User: The target is the electron transfer subunit of dihydroorotate dehydrogenase B (NAD(+)) from Bacillota.

Target sequence: MNKYIDSEILLNEEISDGIFKLVLKGKFEGNPGQFYMLRAWDESPLLPRPLSICDLDEESITFLYAVVGRGTSIISSMRVGESIKILGPLGNGFELHPEAKCAIVAGGIGIAPMKYLSRKLKNIDLYVGYRDTSYMEDEILNKNSTIISTEDGSIGLKGYITEYVKNEYDYIYACGPNPMMNSLKKRNLNAIEFYSLEAHMACGIGACLGCTVHTTSGLKRVCKDGPVFEKNEVIFDA

Starting minibinder: MTYEEKLEKLRKRVNKYLEEEGLKWSKRSEEVVDYLVDNEGAIYDDIGPVVTPEEIKAAFDAAKKAEEK

Backbone model:
Amino acid sequence: MNKYIDSEILLNEEISDGIFKLVLKGKFEGNPGQFYMLRAWDESPLLPRPLSICDLDEESITFLYAVVGRGTSIISSMRVGESIKILGPLGNGFELHPEAKCAIVAGGIGIAPMKYLSRKLKNIDLYVGYRDTSYMEDEILNKNSTIISTEDGSIGLKGYITEYVKNEYDYIYACGPNPMMNSLKKRNLNAIEFYSLEAHMACGIGACLGCTVHTTSGLKRVCKDGPVFEKNEVIFDA
Amino acid sequence: MTYEEKLEKLRKRVNKYLEEEGLKWSKRSEEVVDYLVDNEGAIYDDIGPVVTPEEIKAAFDAAKKAEEK
């Protein structure tokens, strides 16, 4: 799909302080770890916003997003029945290993792509870290063996979730803040690990000057070569 | 780190990019900062060190292309 289409809003609700769930009507394409560009305006803000696919079925696509700046604030103000422009699917998704012993490691809003991913894997352990408030508990966490941490210990375990990840998995799928993913990488676990660099989805599709990230094989375009990269490709402290 | 502190750190990084490129702060710079905040800030308090000059350049290039339409 190479152009924006108008998509009807079925749901756009705050599910936790500043965290919204957006559901759009229609049949869309996408694999876990891919994203769409969203635009609720004509001129300003100038740029669309990338959101990872949270869930996808025959009738709808779901996004989870945090309201931070002007663009996400405008999206959050839109009502059921209004239309939003979307473009996708974009990027390369997670490499799936449904028969392997896997872990999902998510920090904050990095949980968003993990719901769809978890539906494609058979047996997973889920590790989720939040600052001080958990969300999406009913939609993903009840399905799988789940460990939750918060930095202050108010919910679940205290501290960074990466300290609790066991060294027993064939594959680990991670998405969250770069410090969390860097911490996981420094654990030097035996698993093959895939990281989604969600924070680096800065440009849309079709731009000849795509967004780039540093990897061990040089600069790569996020929309073409990522957002998902293997652990040994990723450079967090460049 | 507060939202305002994150925003100020990001603005400083964008300004540094502009200075090194011999460019002036503009309305486009405000759009780029706003875009980058939405990509990073919601998950974590600290967005400053993770935004690279290459990402800033890409956002400016995308903004320039969007304005030309």

Every structure and outcome here is a prediction, with no binding measurements behind it.

Does Tyr35Val + Tyr44Ile cost us anything in predicted binding?

Reply: Yes, a great deal is lost. Binder Tyr35 lies against target Leu47, Pro48, Arg49 and Pro50 and hydrogen-bonds to the backbone of Met201 and Ala202. Binder Tyr44 rests on target Pro177 and Pro179. The mutant has no reliable placement, perhaps because the smaller side chains lack the rings' reach and hydroxyls, though either substitution could be responsible.

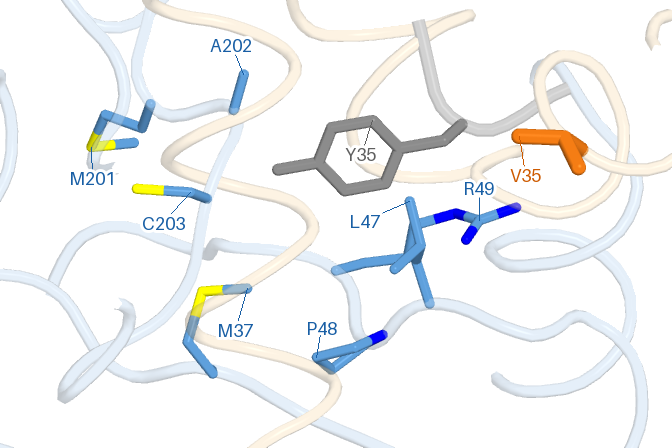
Tyr35Val overlaid on the starting pose near target Leu47, Arg49 and Met201, with the old side chain gray, the new one orange and target residues blue. In every panel, a dashed line is a polar contact in that particular model; only those that persist from model to model count as bonds in the text.

User: Can Asn39Asp be regarded as beneficial for engaging the target?

Reply: No, it is predicted to be detrimental. Binder Asn39, in the second helix, touches target Pro50 and hydrogen-bonds to the Met201 backbone. The mutant's pose is uncertain, but a negative charge may be costly beside such nonpolar residues.

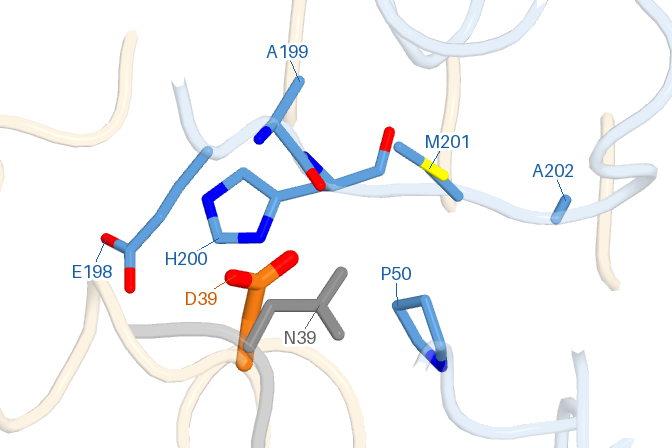
Asn39Asp beside target Pro50 and Met201.

User: Would Asp45Gln + Ala58Arg make the binder better?

Reply: Probably not; it looks worse, and no dependable pose emerges. Binder Asp45 sits in a loop beside target Arg131, while Ala58, in the third helix, meets target Gly210. Glutamine gives up a complementary charge and arginine may crowd a close fit, but the two effects cannot be separated.

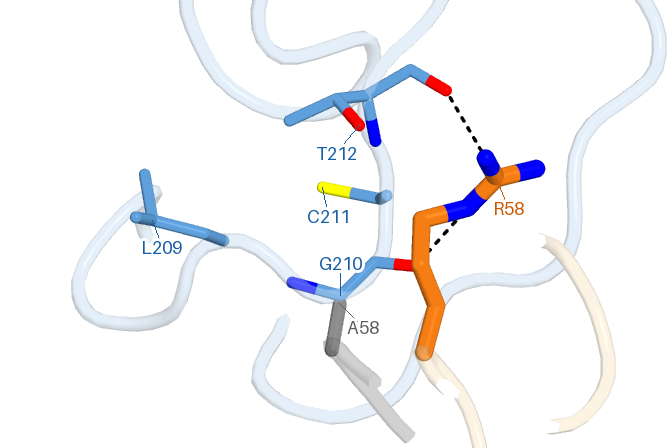
Ala58Arg near target Gly210 and Cys211.

User: Does Asp34Asn weaken the modelled interaction?

Reply: Yes, severely, leaving no convincing pose. Binder Asp34 forms a salt bridge with target Arg49 and a hydrogen bond to the Arg70 backbone. Asparagine is nearly the same size but neutral, which suggests that the charge matters between these arginines.

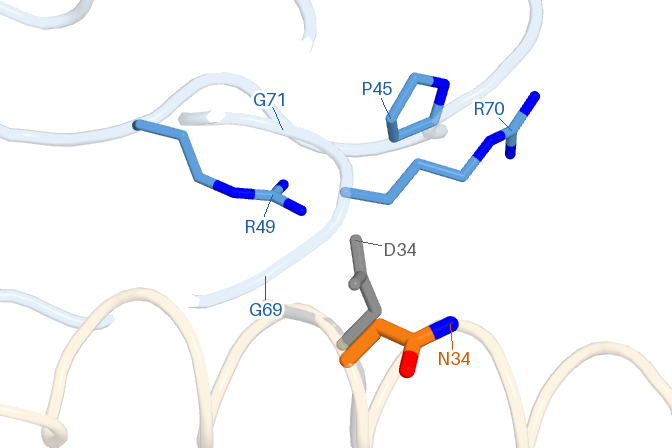
Asp34Asn overlaid on the starting pose near target Arg49 and Arg70.

User: Does Glu20Lys + Ile43Phe cost any predicted binding?

Reply: No, it gains binding in the model and becomes the current lead. Binder Ile43, at the end of the second helix, touches target Pro177. Phenylalanine instead reaches Ile109, Gly110, Gly176, Glu198 and Ala199, where a flat ring can lie close to the glycine backbones. Binder position 20 makes no lasting contact with either side chain, so the ring is the likelier cause, although it is not tested alone.

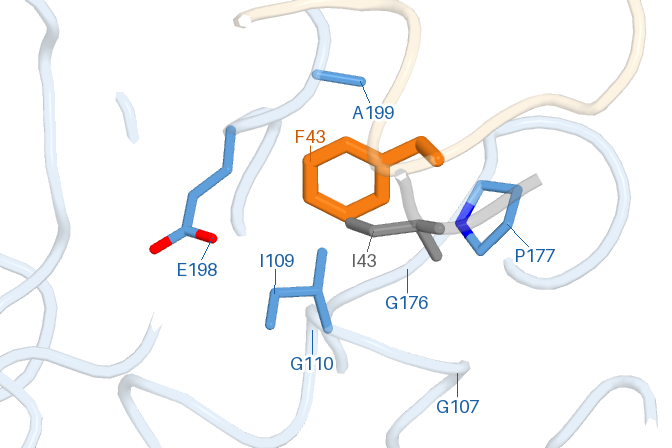
Ile43Phe among target Ile109, Gly110, Gly176, Glu198 and Ala199.

User: Can Glu31Asp be considered beneficial?

Reply: No, it is computed to be detrimental relative to the current lead. The shorter binder side chain keeps its contacts with target Pro45 and Leu46 and adds a hydrogen bond to Ser44. Elsewhere, some contacts form, but binder Tyr35 leaves target Pro50, Asn39 loses its bond to target Met201, and Phe43 leaves target Gly176. These shifts may outweigh the gains.

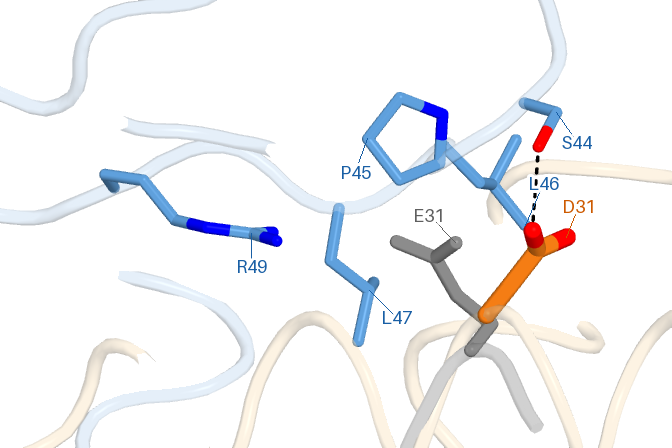
Glu31Asp beside target Ser44, Pro45 and Leu46.

User: Would Tyr44Met + Ala63Ile improve the binder?

Reply: Probably not; it looks far worse. In the current lead, binder Tyr44 lies against target Pro177 and Ala199 and hydrogen-bonds to the Asn178 backbone. Methionine holds no stable contact there. Binder Ile63 meets target Leu47 more fully than alanine does, but Tyr35 slips off target Pro50. Losing the ring at 44 is a plausible cause, though the pair does not isolate it.

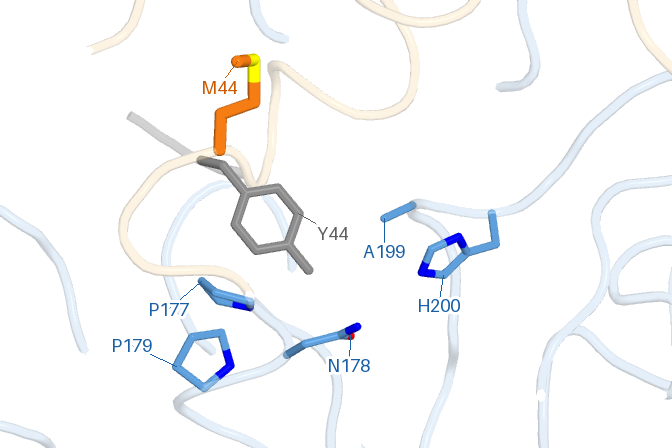
Tyr44Met near target Pro177, Asn178 and Ala199.

User: Does Phe43Arg + Lys65Glu weaken the predicted interaction?

Reply: Yes, greatly, and the mutant finds no trustworthy pose. Arginine puts a flexible, charged chain where binder Phe43 covers target Ile109, Gly110 and Ala199, probably a poor match for that largely nonpolar patch. Binder Lys65 touches target Leu209, so reversing its charge may contribute too.

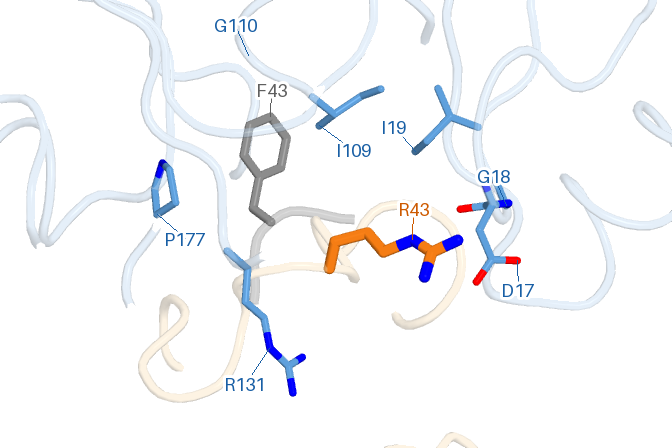
Phe43Arg overlaid on the current lead's pose near target Ile109, Gly110 and Pro177.

User: Does Leu36Arg cost us anything in modelled binding?

Reply: Yes, the loss is large, with no reliable pose. Binder Leu36 only grazes target Ala202, so its target contacts do not explain this. The leucine may support the binder's own helix packing, or the site may not tolerate a long, charged side chain.

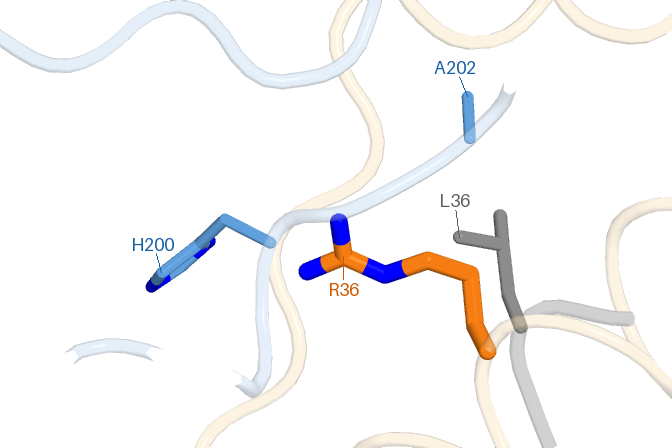
Leu36Arg near target His200 and Ala202.

User: Can Val37Ile be regarded as beneficial?

Reply: Yes, it is predicted to be beneficial, and it joins Glu20Lys + Ile43Phe in the current lead. Binder Val37 rests on target Val68, whereas isoleucine only brushes Val68 and Gly69. The backbone of binder Asp34 gains a hydrogen bond to target Arg49. The helix may settle a little differently, but the contacts offer no clear explanation.

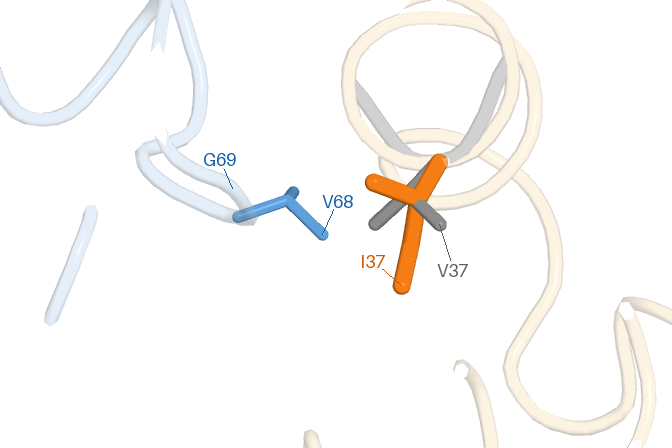
Val37Ile beside target Val68 and Gly69.

User: Would Glu31Asp + Asn39Val make the binder better?

Reply: Probably, yes, and both substitutions enter the current lead. Binder Val39 trades asparagine's hydrogen bond to the target Met201 backbone for nonpolar contact with Pro50. Binder Asp31 still touches target Leu46 but gives up glutamate's hydrogen bonds to Ser44 and Leu46 and its contact with Pro45. Since Glu31Asp alone scores as a setback on an earlier lead, valine seems the likelier source of the gain. However, Ile37 is now present too, so the comparison is imperfect.

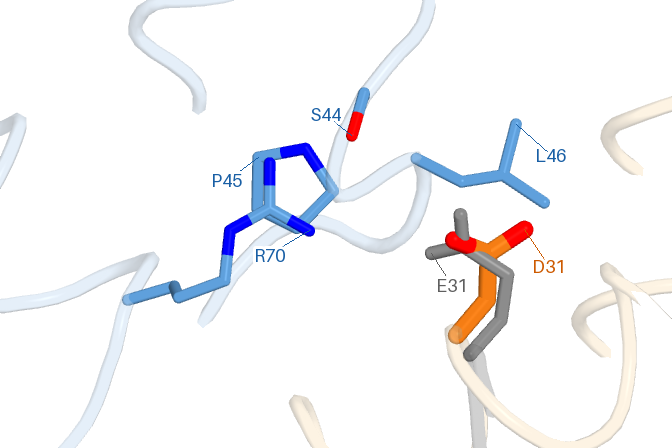
Glu31Asp near target Ser44, Pro45 and Leu46.

User: Does Glu40Lys + Asp45Glu weaken the computed interaction?

Reply: No, it is essentially unaffected, and the current lead stays. Binder Lys40 hydrogen-bonds to the backbone of target Ala199, which glutamate hardly reaches. Binder Glu45 preserves the salt bridge to target Arg131. Meanwhile, binder Phe43 loses target Gly110 and Tyr44 loses target His200, so gains and losses may cancel.

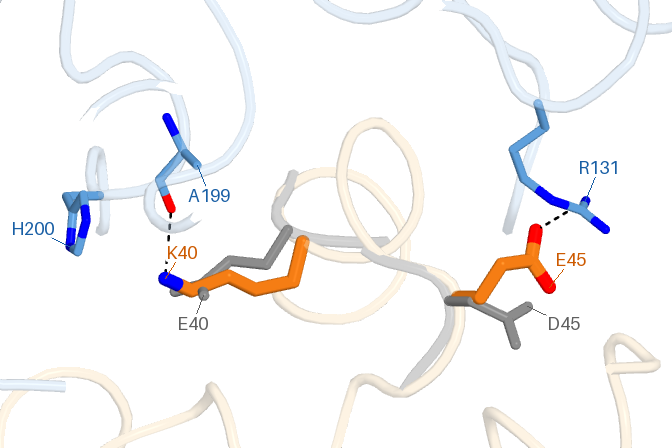
Glu40Lys + Asp45Glu near target Arg131, Ala199 and His200.

User: Does Asp45Lys + Ala63Tyr cost any predicted binding?

Reply: Yes, a lot. Binder Lys45 replaces the salt bridge to target Arg131 with a close approach of positive charges. Binder Tyr63 extends alanine's contact with target Leu47 to Leu46 and Pro45, hydrogen-bonding to the Pro45 backbone, while binder Asp31 and Asp34 rearrange their contacts. Repulsion is a likely cause, but the bulky tyrosine could also disturb the fit.

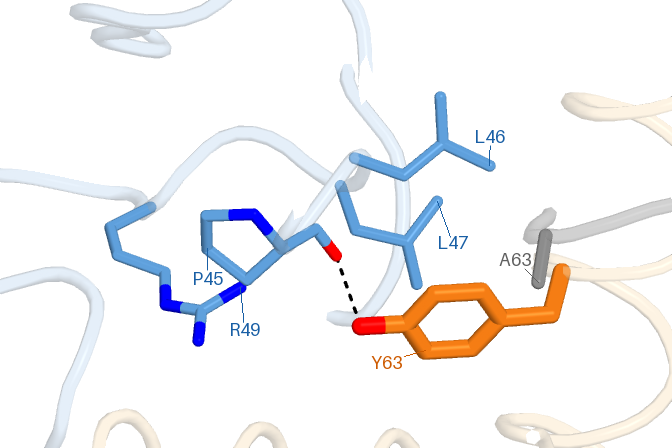
Ala63Tyr beside target Pro45, Leu46 and Leu47.

User: Can Val39Met + Ala42Gly be considered beneficial?

Reply: No, the prediction is that it is detrimental. Binder Met39 keeps valine's contact with target Pro50 and also reaches Arg49. Binder Gly42 loses alanine's light contacts with target Ala66 and Ile109. Binder Phe43 also leaves target Gly110 and Glu198, and Tyr44 loses its bond to target His200. Methionine may be too long, or glycine may loosen the helix that positions these rings.

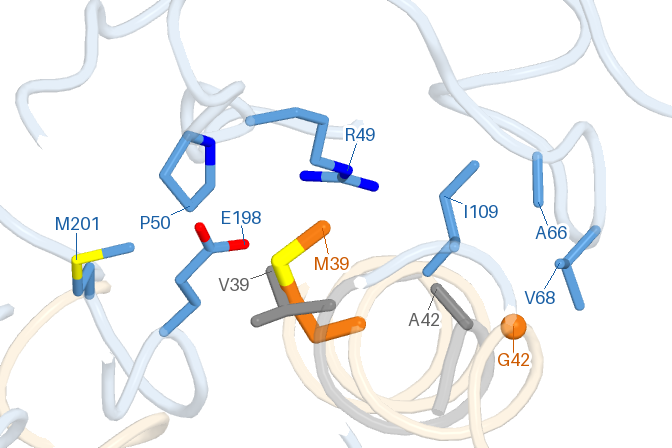
Val39Met + Ala42Gly near target Arg49, Pro50, Val68 and Ile109.

User: Would Asp38Gln improve the binder?

Reply: Probably not; it looks much worse and has no credible pose. Binder Asp38 forms a salt bridge with target Arg49 and hydrogen-bonds to the Thr72 side chain and the backbone of Gly69, Gly71 and Thr72. This is the start of a target helix, where exposed backbone NH groups suit a short carboxylate. Glutamine, longer and neutral, probably cannot reproduce that arrangement.

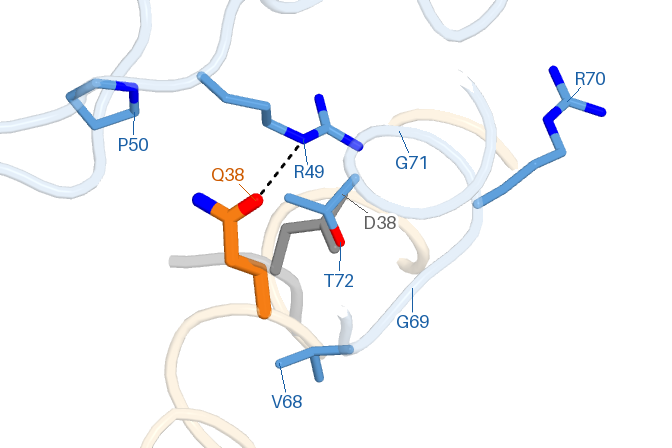
Asp38Gln beside target Arg49, Gly69, Gly71 and Thr72.

User: Does Tyr35Glu + Ala58Thr weaken the modelled interaction?

Reply: Yes, sharply, and the mutant cannot be placed with confidence. Glutamate removes the binder ring that lies against target Leu47, Arg49, Pro50 and Ala202, bringing charge to a mostly nonpolar site. Threonine adds a branch where binder Ala58 meets target Gly210 and Cys211. Either could be to blame.

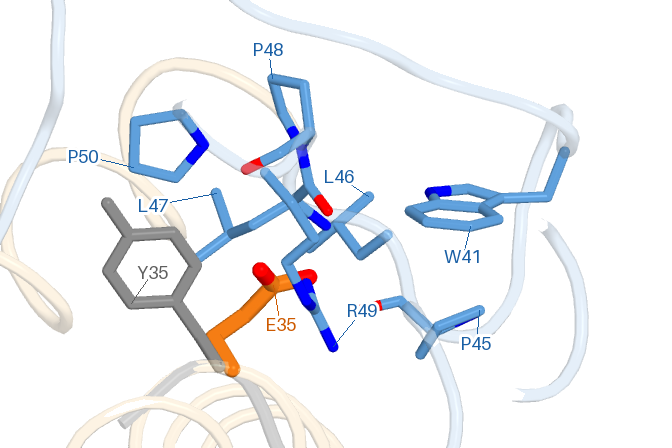
Tyr35Glu overlaid on the current lead's pose near target Leu47, Arg49 and Pro50.

User: Which design comes out best, and what does this target want from a binder?

Reply: The best carries Glu20Lys + Glu31Asp + Val37Ile + Asn39Val + Ile43Phe. It is predicted to be far better than the start, with a confidently modelled interface.

Final sequence: MTYEEKLEKLRKRVNKYLEKEGLKWSKRSEDVVDYLIDVEGAFYDDIGPVVTPEEIKAAFDAAKKAEEK

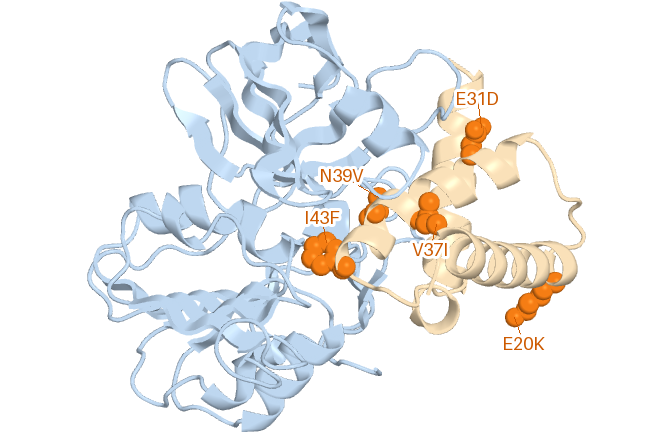
The whole final complex, with the target pale blue, the binder pale orange and side chains that differ from the start as orange spheres.

The predictions favor an interface carried by the binder's second helix and the loop after it. The clearest preferences are for aspartate at binder 34, beside target Arg49 and Arg70, and at binder 38, against target Arg49 and the Gly69 to Thr72 backbone. Either acid at binder 45 appears to suit target Arg131.

They also favor aromatic rings, though the evidence comes from paired substitutions: binder Tyr35 against target Leu47 and Pro50, Phe43 against target Ile109 and Gly110, and Tyr44 against target Pro177 and Pro179. Around these, the favored binder residues are leucine at 36, isoleucine at 37 and a compact valine at 39, facing target Pro50.

They argue against neutral amides at binder 34 or 38, arginine at 36 and aspartate at 39. More tentatively, they disfavor losing the rings, a positive charge at 45, glycine at 42, and enlarging the alanines at 58 and 63 in the third helix.